The surface covered by this binder is a patchwork of loops and stretches of helix on a metal-binding protein from Alphaproteobacteria. It is rich in cysteine, methionine and glycine, with a leucine and a tyrosine to one side and a few charged residues around them. The binder is a nanobody, which reaches this surface with its three variable loops, CDR1 to CDR3. Structures and outcomes alike were computed: each reported effect on binding rests on a calculation about the modelled interface, not on an experiment.

Target sequence: MMSKRTTFLAGALALLSTTAMAAETVEMFSTSGCGCCIGWMKHLEEAGFEVSNENLAMADLYAKKTGAGLKPGQTSCHTGFVGGYVVEGHVPAAEVKRLLTEKPNAIGLAVPDMPAGSPGMGTSDEPYEVLLVARDGTSTVFARYPK
Starting binder sequence: QVQLQESGGGLVQAGGSLRLSCAASGNIPILINMGWYRQAPGKERELVASIGMFGYEKYADSVKGRFTISRDNAKNTVYLQMNSLKPEDTAVYYCAAVDVYSRSGNLSNPKGINYWGQGTQVTVSS

This is the structural model for those sequences.
Amino acid sequence: MMSKRTTFLAGALALLSTTAMAAETVEMFSTSGCGCCIGWMKHLEEAGFEVSNENLAMADLYAKKTGAGLKPGQTSCHTGFVGGYVVEGHVPAAEVKRLLTEKPNAIGLAVPDMPAGSPGMGTSDEPYEVLLVARDGTSTVFARYPK
Amino acid sequence: QVQLQESGGGLVQAGGSLRLSCAASGNIPILINMGWYRQAPGKERELVASIGMFGYEKYADSVKGRFTISRDNAKNTVYLQMNSLKPEDTAVYYCAAVDVYSRSGNLSNPKGINYWGQGTQVTVSS
């Protein structure tokens, strides 16, 4: 009577995923046909974000901006939301990542208008600022570009 | 397909005021930025002021505090209120616009502008 001990070799399934960075999701709102908005979306995707895009009528997009606490001097063509923050306009992905790491007590970031050389706007030496928007609607400089 | 028509130019004495208007007509897409350039004789065309469809305003340093840009999105019309006019404000003023389909998005580079008006003369006498 031979008792065979069956040794279970648990084969570790070597799904060696390279360290996939956890995808942060940016919820972007824009008007239909916005070419520069698509450029910014691609910039974020190349930096490891997932981006959803919802097209809104101009009045509804304006309501998103005012509802987030943005003032006219802080506005751009599109509005993003990520990690409980607003990200208004052509904000560099590095600054979105910095925002999510530092978690300041603020509503979010803005790049007003569509500055030449900002992400999605081509290359330029024109200076622009990334603004940190406080809860009272005032802003301070978060970063300056170009670097 | 989009036509920009300026009005309100003319002759004014220094210290006076003028209001420029520019109406878009035709098959008008969303105009994401509208504004004004000017060109004095022998000088390069320069951006005077711009306004985004959600109200972002930009001004040349030489006109800050004297000029005010505004727009009526329902009428596709942009306005430039010019106060405290100086002889150096003498120029042809051009309406400019960029539509939502543009990769440029703003008025900073004149080569990226989709639509130009014909221009209106502003002359400020001393």

Residues are numbered sequentially along each chain, not by an antibody scheme. In the starting model, the binder's Phe54 (CDR2) lay among the target's Met58, Leu61, Tyr62, Lys65, Thr75 and Cys77. Ile30 and Ile32 (CDR1) and Met53 (CDR2) added further nonpolar contacts. In CDR3, Val100 paired backbone to backbone with the target's Gly35, while the Asn106 side chain hydrogen-bonded to the backbone of Met114. This design was the first incumbent.

## Mutant 1: positions 57 and 104

The changes were threonine in place of Glu57 (CDR2) and arginine in place of Ser104 (CDR3). Glu57 had no lasting contact with the target, and Ser104 only grazed Met114 and Met121. Carrying both changes, the binder was predicted to form a stronger interaction with the target than the incumbent did, and it became the new incumbent. Arg104 now lay against the target's Gly122, and the neighboring Ser102 gained a backbone pairing with Cys36. The longer arginine side chain probably helped by reaching more of the surface, though the two changes were not separated.

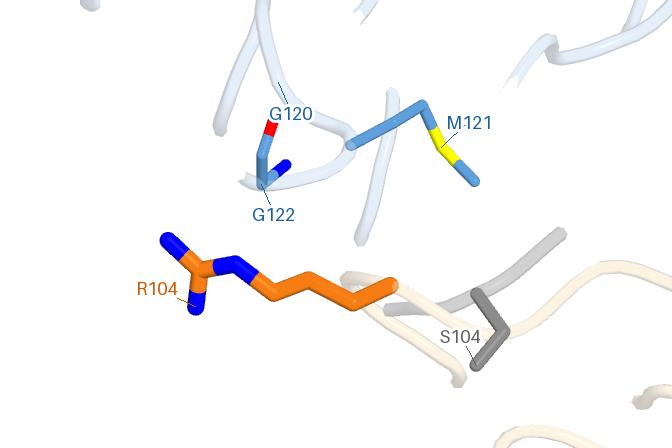
Arginine (orange) in place of Ser104 (gray), near the target's Gly120, Met121 and Gly122 (blue). These views use one predicted model apiece and draw its polar contacts as dashes; the description keeps to bonds found in a majority of the models.

## Mutant 2: positions 101 and 104

Here glycine replaced both Tyr101 and Arg104 in CDR3. Tyr101 had rested on the target's Gly33, and Arg104 on Gly122. The double variant, set against the incumbent, was predicted to be a far weaker binder, so the incumbent stayed. Gly101 did gain backbone hydrogen bonds with Gly35 and Cys36, but Gly104 held no lasting contact. The likely reason is the loss of two large side chains, which the added backbone bonds did not offset.

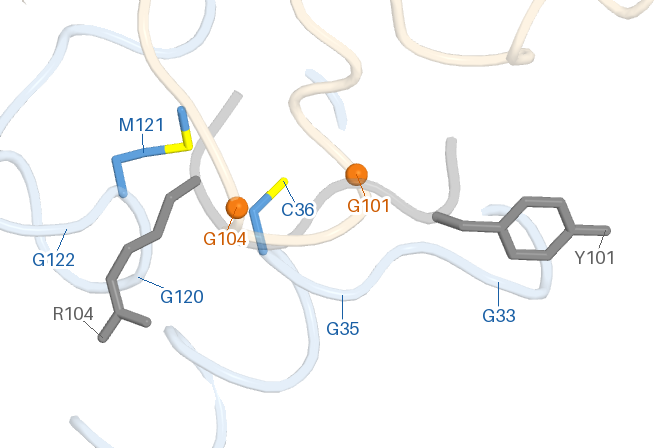
Glycine in place of Tyr101 and Arg104, with the target's Gly33, Gly35, Cys36, Gly120, Met121 and Gly122.

## Mutant 3: positions 32 and 106

Phenylalanine took the place of Ile32 (CDR1), which touched Met114, and isoleucine the place of Asn106 (CDR3), whose side chain hydrogen-bonded to the backbone of that same methionine. Together these changes probably impair binding, and by a large predicted margin; the incumbent was kept. The model gave no reliable placement for this variant, so its new contacts cannot be read. One plausible factor is that isoleucine's side chain cannot form a hydrogen bond as asparagine's did.

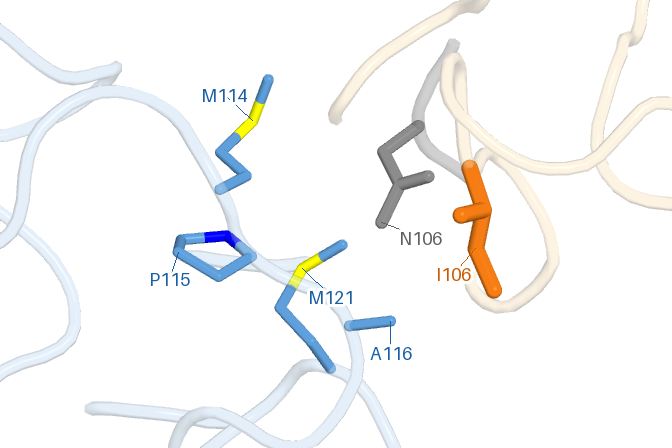
Isoleucine in place of Asn106, laid onto the earlier design's pose, near the target's Met114, Pro115, Ala116 and Met121.

## Mutant 4: positions 105 and 112

Proline replaced Gly105, which had brushed Met121, and histidine replaced Gly112, which did not touch the target. Both sit in CDR3. Swapping in this pair was expected to leave the nanobody a stronger binder of the target, and the mutant became the incumbent. Pro105 now contacted Cys36, Met114 and Met121, while His112 still touched nothing. Elsewhere, Ile32 reached Cys77, and the Arg103 side chain hydrogen-bonded to the backbone of Gly35. Proline's nonpolar ring probably suited the two methionines, but any share owed to His112 is unknown.

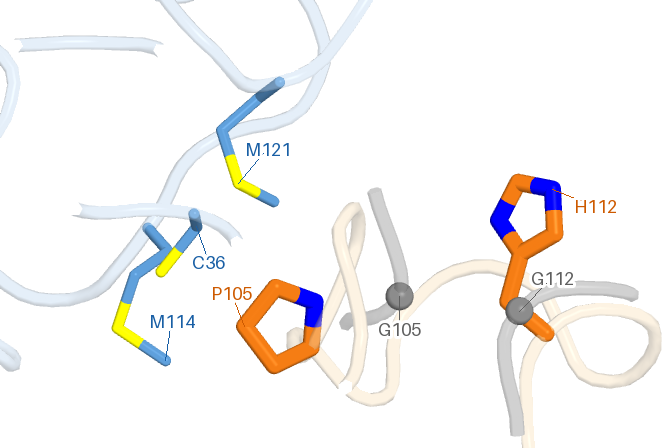
Proline in place of Gly105 and histidine in place of Gly112, with the target's Cys36, Met114 and Met121.

## Mutant 5: positions 54 and 106

Valine was put in place of Phe54, which touched Met58, Leu61, Tyr62, Lys65, Thr75 and Cys77 and whose backbone hydrogen-bonded to Thr75. Isoleucine again replaced Asn106, which contacted Met114 and hydrogen-bonded to its backbone. Predicted affinity class for the pair: severely compromised. The incumbent stood. No trustworthy pose emerged to show what the new residues touched. Valine is much smaller than phenylalanine and lacks its ring, so it probably could not fill the same space.

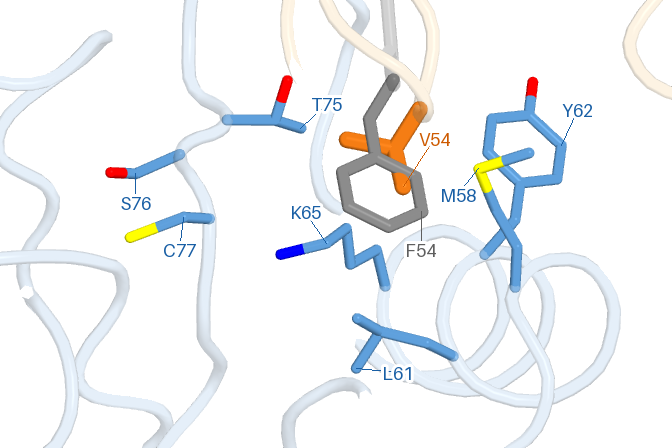
Valine in place of Phe54, among the target's Met58, Leu61, Tyr62, Lys65, Thr75, Ser76 and Cys77.

## Mutant 6: positions 32 and 56

Lysine replaced Ile32, which lay against Cys77 and Met114. Aspartate replaced Tyr56 (CDR2), which paired through its backbone with Pro72 and touched Gly73, Pro112 and Asp113. Carrying these changes, the binder was predicted to form a far weaker interaction with the target than the incumbent's, which was retained. Lys32 kept its predecessor's contacts and added Cys36, but Asp56 was left with only Thr75 and Asp113. Asn33 also lost its hydrogen bond to Asp113. Setting a second negative charge beside the target's Asp113 was probably unfavorable.

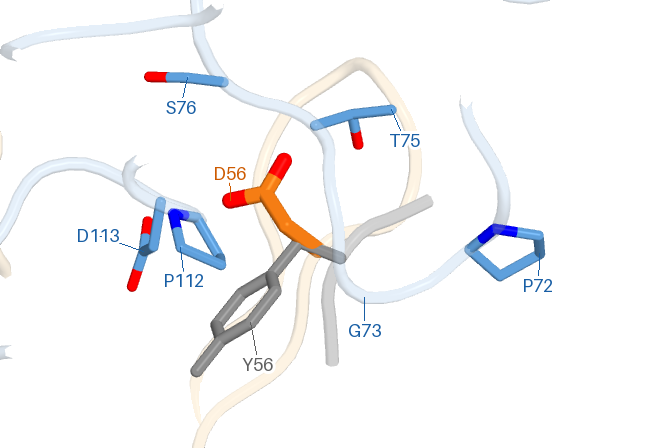
Aspartate in place of Tyr56, near the target's Pro72, Gly73, Thr75, Ser76, Pro112 and Asp113.

## Mutant 7: positions 103 and 106

Leucine replaced Arg103, whose side chain touched Gly35 and hydrogen-bonded to its backbone. Tyrosine replaced Asn106, with its contact and hydrogen bond at Met114. Set against the incumbent, this variant was predicted to be a weaker binder, and it was not carried forward. Leu103 still touched Gly35, while Tyr106 turned to Ala116 and Met121. Asn33 again lost its bond to Asp113. The likely cost was in hydrogen bonds, since leucine has no polar group to replace arginine's.

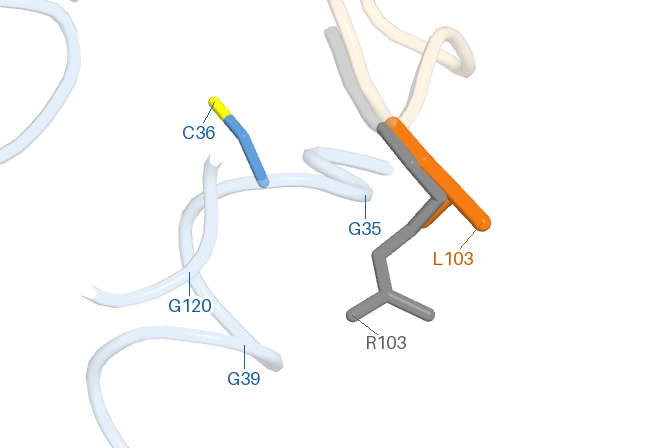
Leucine in place of Arg103, with the target's Gly35, Cys36, Gly39 and Gly120.

## Mutant 8: positions 101 and 105

The changes were histidine in place of Tyr101, which rested on Gly33, and phenylalanine in place of Pro105, which touched Cys36, Met114 and Met121. They probably impair binding, with a large predicted drop, and the incumbent remained. The binder's position was too uncertain for contacts to be assigned. Phenylalanine is bulkier than proline and may have been too large for the space, but the contacts cannot confirm this.

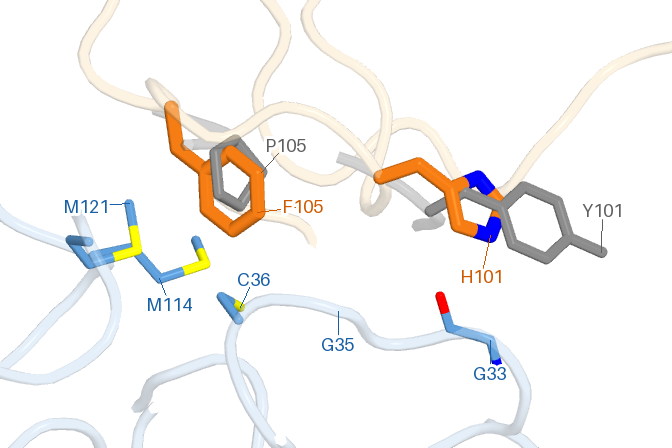
Histidine in place of Tyr101 and phenylalanine in place of Pro105, with the target's Gly33, Gly35, Cys36, Met114 and Met121.

## Mutant 9: positions 54 and 105

Valine replaced Phe54, with its broad set of contacts from Met58 to Cys77, and tyrosine replaced Pro105, which lay against Cys36, Met114 and Met121. Swapping in both was expected to leave the nanobody a far weaker binder, and the incumbent held. Again the model could not place the variant dependably. Loss of the phenylalanine ring is a reasonable suspect, although the larger residue at 105 may have contributed.

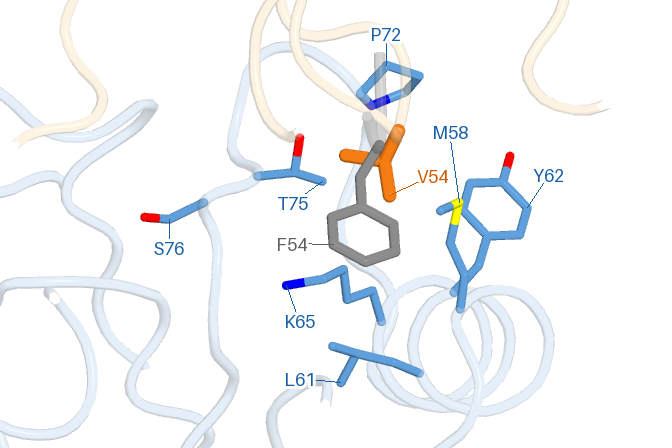
Valine in place of Phe54, laid onto the earlier design's pose, with the target's Met58, Leu61, Tyr62, Lys65, Pro72, Thr75 and Ser76.

## Mutant 10: positions 54 and 100

Tryptophan took the place of Phe54, with the contacts already described, and isoleucine that of Val100, which touched Gly33 and Cys34 and paired through its backbone with Gly35. Predicted affinity class: compromised. The incumbent was unchanged. Trp54 gained Ser76 but lost Met58 and the backbone hydrogen bond to Thr75; Ile100 kept its pairing but lost Gly33. Both new side chains are larger than the old ones, and that extra size probably disturbed a close fit.

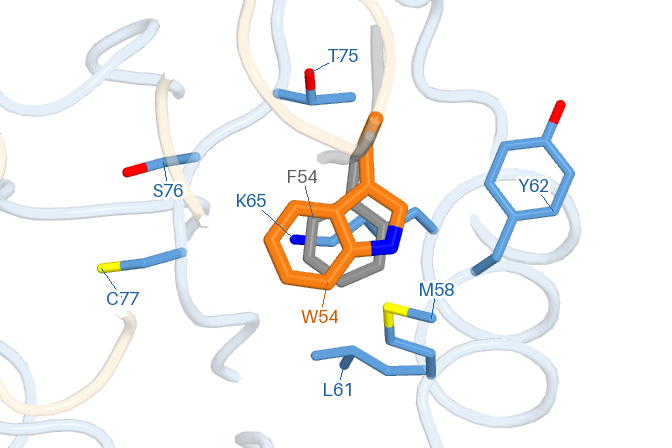
Tryptophan in place of Phe54, among the target's Met58, Leu61, Tyr62, Lys65, Thr75, Ser76 and Cys77.

## Mutant 11: positions 104 and 105

Glycine replaced Arg104, which now lay on Met121, and Pro105, which touched Cys36, Met114 and Met121. Carrying two glycines, the binder was predicted to form a weaker interaction than the incumbent's, and it was set aside. Only glancing contacts with the two methionines remained. Ser102 lost its pairing with Cys36, and Arg103 its hydrogen bond to Gly35. Glycine has no side chain to cover the surface, which probably explains much of the loss.

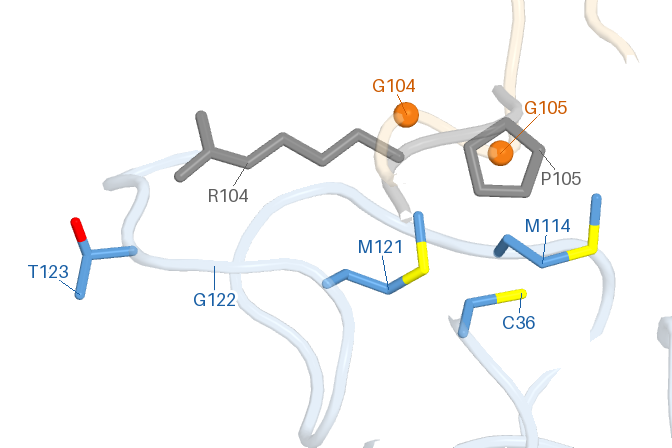
Glycine in place of Arg104 and Pro105, with the target's Cys36, Met114, Met121, Gly122 and Thr123.

## Mutant 12: positions 100 and 105

Phenylalanine replaced both Val100, at Gly33, Cys34 and Gly35, and Pro105, at Cys36, Met114 and Met121. The double variant, set against the incumbent, was predicted to be a much weaker binder, and the incumbent stayed in place. No pose was secure enough to reveal its contacts. Two bulky rings were probably more than this part of the interface could accommodate.

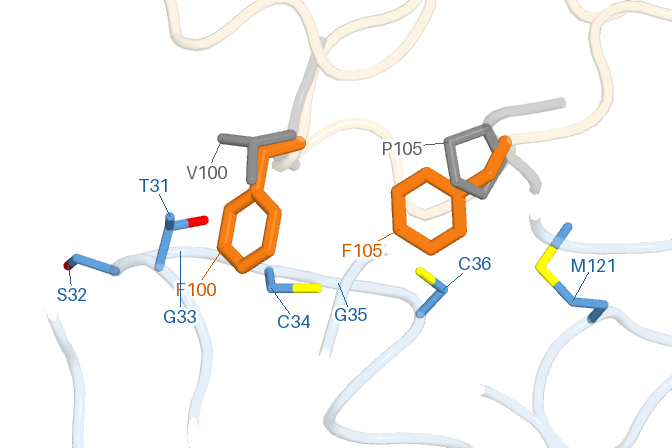
Phenylalanine in place of Val100 and Pro105, laid onto the earlier design's pose, with the target's Thr31, Ser32, Gly33, Cys34, Gly35, Cys36 and Met121.

## Mutant 13: positions 103 and 104

Serine replaced Arg103, which touched Gly35 and hydrogen-bonded to its backbone, and glycine replaced Arg104, which lay on Met121. These changes probably impair binding, with a large predicted loss, so the incumbent was kept. Ser103 made no lasting contact, and Gly104 merely skimmed Gly120, Met121 and Gly122. Ile30 also lost Met58. Two long side chains had given way to very small ones, the likeliest source of the loss.

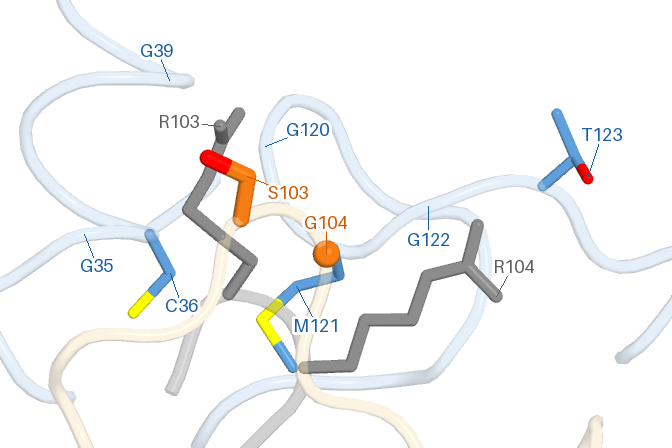
Serine in place of Arg103 and glycine in place of Arg104, with the target's Gly35, Cys36, Gly39, Gly120, Met121, Gly122 and Thr123.

## Mutant 14: positions 100 and 102

Alanine replaced Val100, with its contacts at Gly33 and Cys34 and its pairing with Gly35; glycine replaced Ser102, which paired through its backbone with Cys36. Swapping in both was expected to leave the nanobody a weaker binder, and the incumbent survived. Ala100 kept the backbone pairing but not the side-chain contacts, while Gly102 lost its pairing. Arg103 came away from Gly35 as well. Alanine was probably too small to cover what valine had covered.

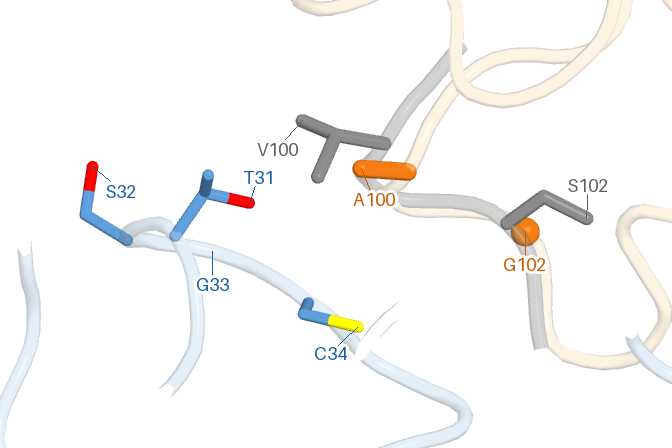
Alanine in place of Val100 and glycine in place of Ser102, near the target's Thr31, Ser32, Gly33 and Cys34.

## Mutant 15: positions 33 and 108

Histidine replaced Asn33 (CDR1), which hydrogen-bonded to Asp113, and lysine replaced Ser108 (CDR3), which skirted Glu126. Predicted affinity class: severely compromised. The incumbent remained. Yet His33 kept the bond and added Met114, Lys108 formed a salt bridge with Glu126, and the binder's Lys58 formed one with Asp113. The only listed loss was Asn106's contact with Met114, so the contacts do not explain the result.

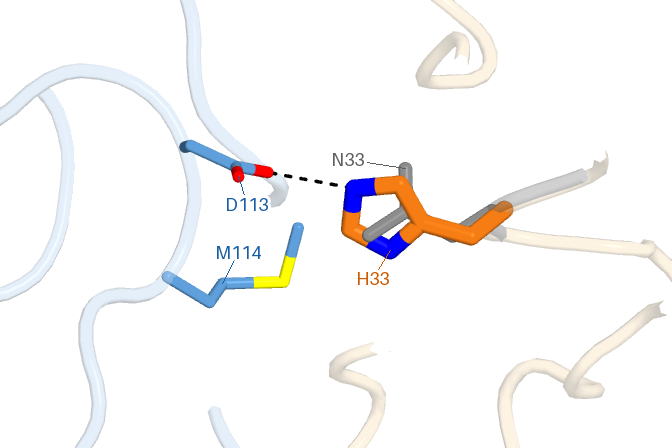
Histidine in place of Asn33, with the target's Asp113 and Met114.

## Mutant 16: positions 53 and 108

Serine replaced Met53, which lay against the target's Met58, and histidine replaced Ser108, at the edge of Glu126. Carrying these changes, the binder was predicted to form a far weaker interaction than the incumbent's, which was kept. The backbone of Ser53 hydrogen-bonded to Asp113, and His108 settled on Glu126, but contact with Met58 was lost from both position 53 and the framework residue Asn73. Small, polar serine was probably a poor substitute for methionine beside another methionine.

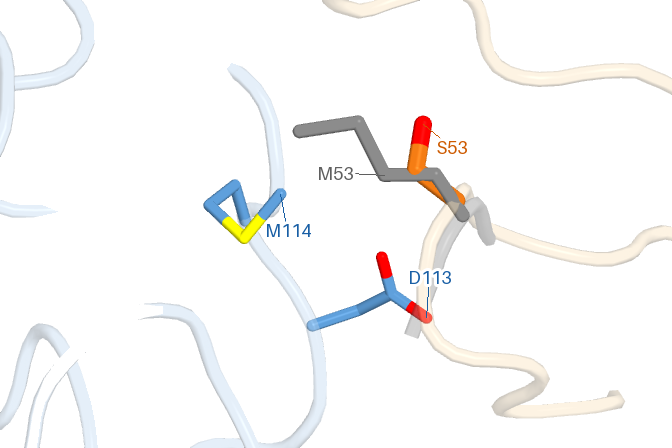
Serine in place of Met53, the old binder laid onto the new pose, with the target's Asp113 and Met114.

## Mutant 17: positions 53 and 55

Valine replaced Met53, the neighbor of Met58, and phenylalanine replaced Gly55 (CDR2), which came only lightly against Pro72 and Thr75. The variant, set against the incumbent, was predicted to be a far weaker binder, and it was dropped. Its placement was too doubtful to yield contacts. A large ring where there had been no side chain may have clashed, but the shorter residue at 53 could also have mattered.

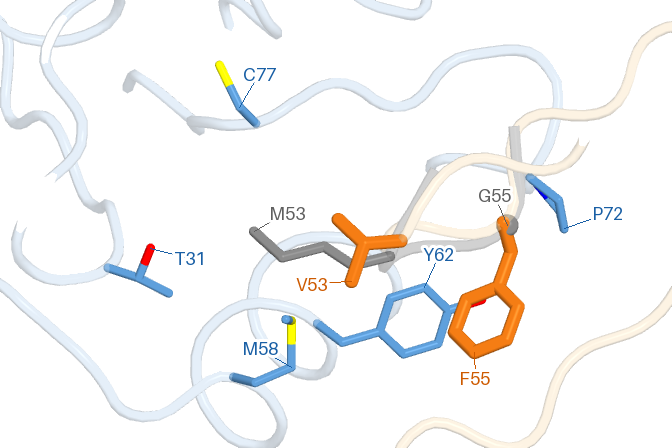
Valine in place of Met53 and phenylalanine in place of Gly55, with the target's Thr31, Met58, Tyr62, Pro72 and Cys77.

## Mutant 18: positions 52 and 98

Isoleucine replaced both Gly52 (CDR2) and Val98 (CDR3), neither of which had a lasting contact with the target. The pair probably improves binding, according to the prediction, and the mutant became the incumbent. Ile52 now touched Thr75, Ser76, Asp113 and Met114, while Ile98 still touched nothing. Lys58 formed a salt bridge with Asp113, and Tyr56 gained a backbone hydrogen bond to Thr75. In exchange, Asn33 gave up its bond to Asp113 for contact with Met114, and Arg103 lost its hydrogen bond to Gly35. The new nonpolar side chain at 52 probably helped by covering surface that glycine had left bare.

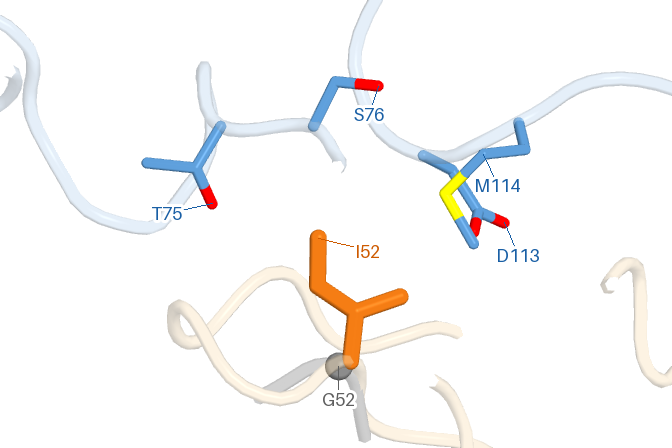
Isoleucine in place of Gly52, with the target's Thr75, Ser76, Asp113 and Met114.

## The best design and what this target wants

Mutant 18 was the best design overall, predicted to bind far more strongly than the starting nanobody. It carried six changes: Ile52, Thr57, Ile98, Arg104, Pro105 and His112.

Final binder sequence: QVQLQESGGGLVQAGGSLRLSCAASGNIPILINMGWYRQAPGKERELVASIIMFGYTKYADSVKGRFTISRDNAKNTVYLQMNSLKPEDTAVYYCAAIDVYSRRPNLSNPKHINYWGQGTQVTVSS

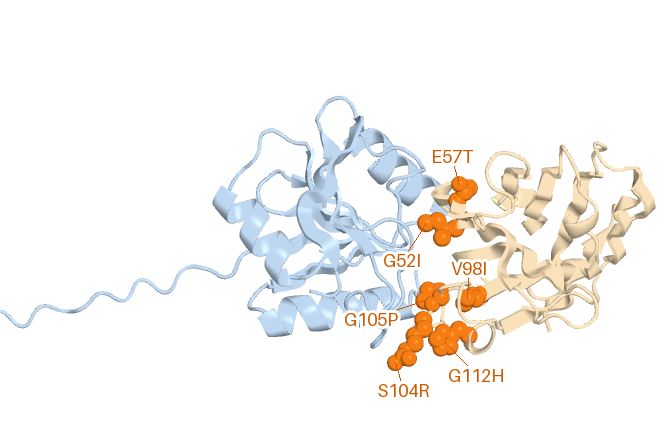
The whole final complex, with the target in pale blue, the binder in pale orange and the side chains that differ from the start as orange spheres.

The predictions favor a largely nonpolar CDR2 against this target. Position 54 wants phenylalanine: valine and tryptophan both came with losses, though always alongside a second change. Position 53 favors methionine over serine or valine, and position 52 appears to welcome isoleucine. Tyrosine at 56 is worth keeping, and an acidic residue there, close to the target's Asp113, is best avoided.

In CDR3, valine suits position 100, where smaller and larger nonpolar residues both accompanied weaker predictions. Tyrosine is favored at 101, arginine at 103 and 104, and asparagine at 106. Position 105 favors compact proline; glycine covered too little, and aromatic residues there came with large predicted losses. In CDR1, isoleucine at 32 is the safer choice over phenylalanine or lysine.

Two cautions remain. Nearly every lesson comes from paired changes, so the share owed to each residue is uncertain, and no contact explains any benefit from positions 57, 98 or 112. Nor do added polar contacts guarantee a gain: new contacts with Glu126 from position 108 appeared only in mutants with much weaker predicted binding. For this surface, the predictions favor well-fitted nonpolar contacts first, with charges and hydrogen bonds in support.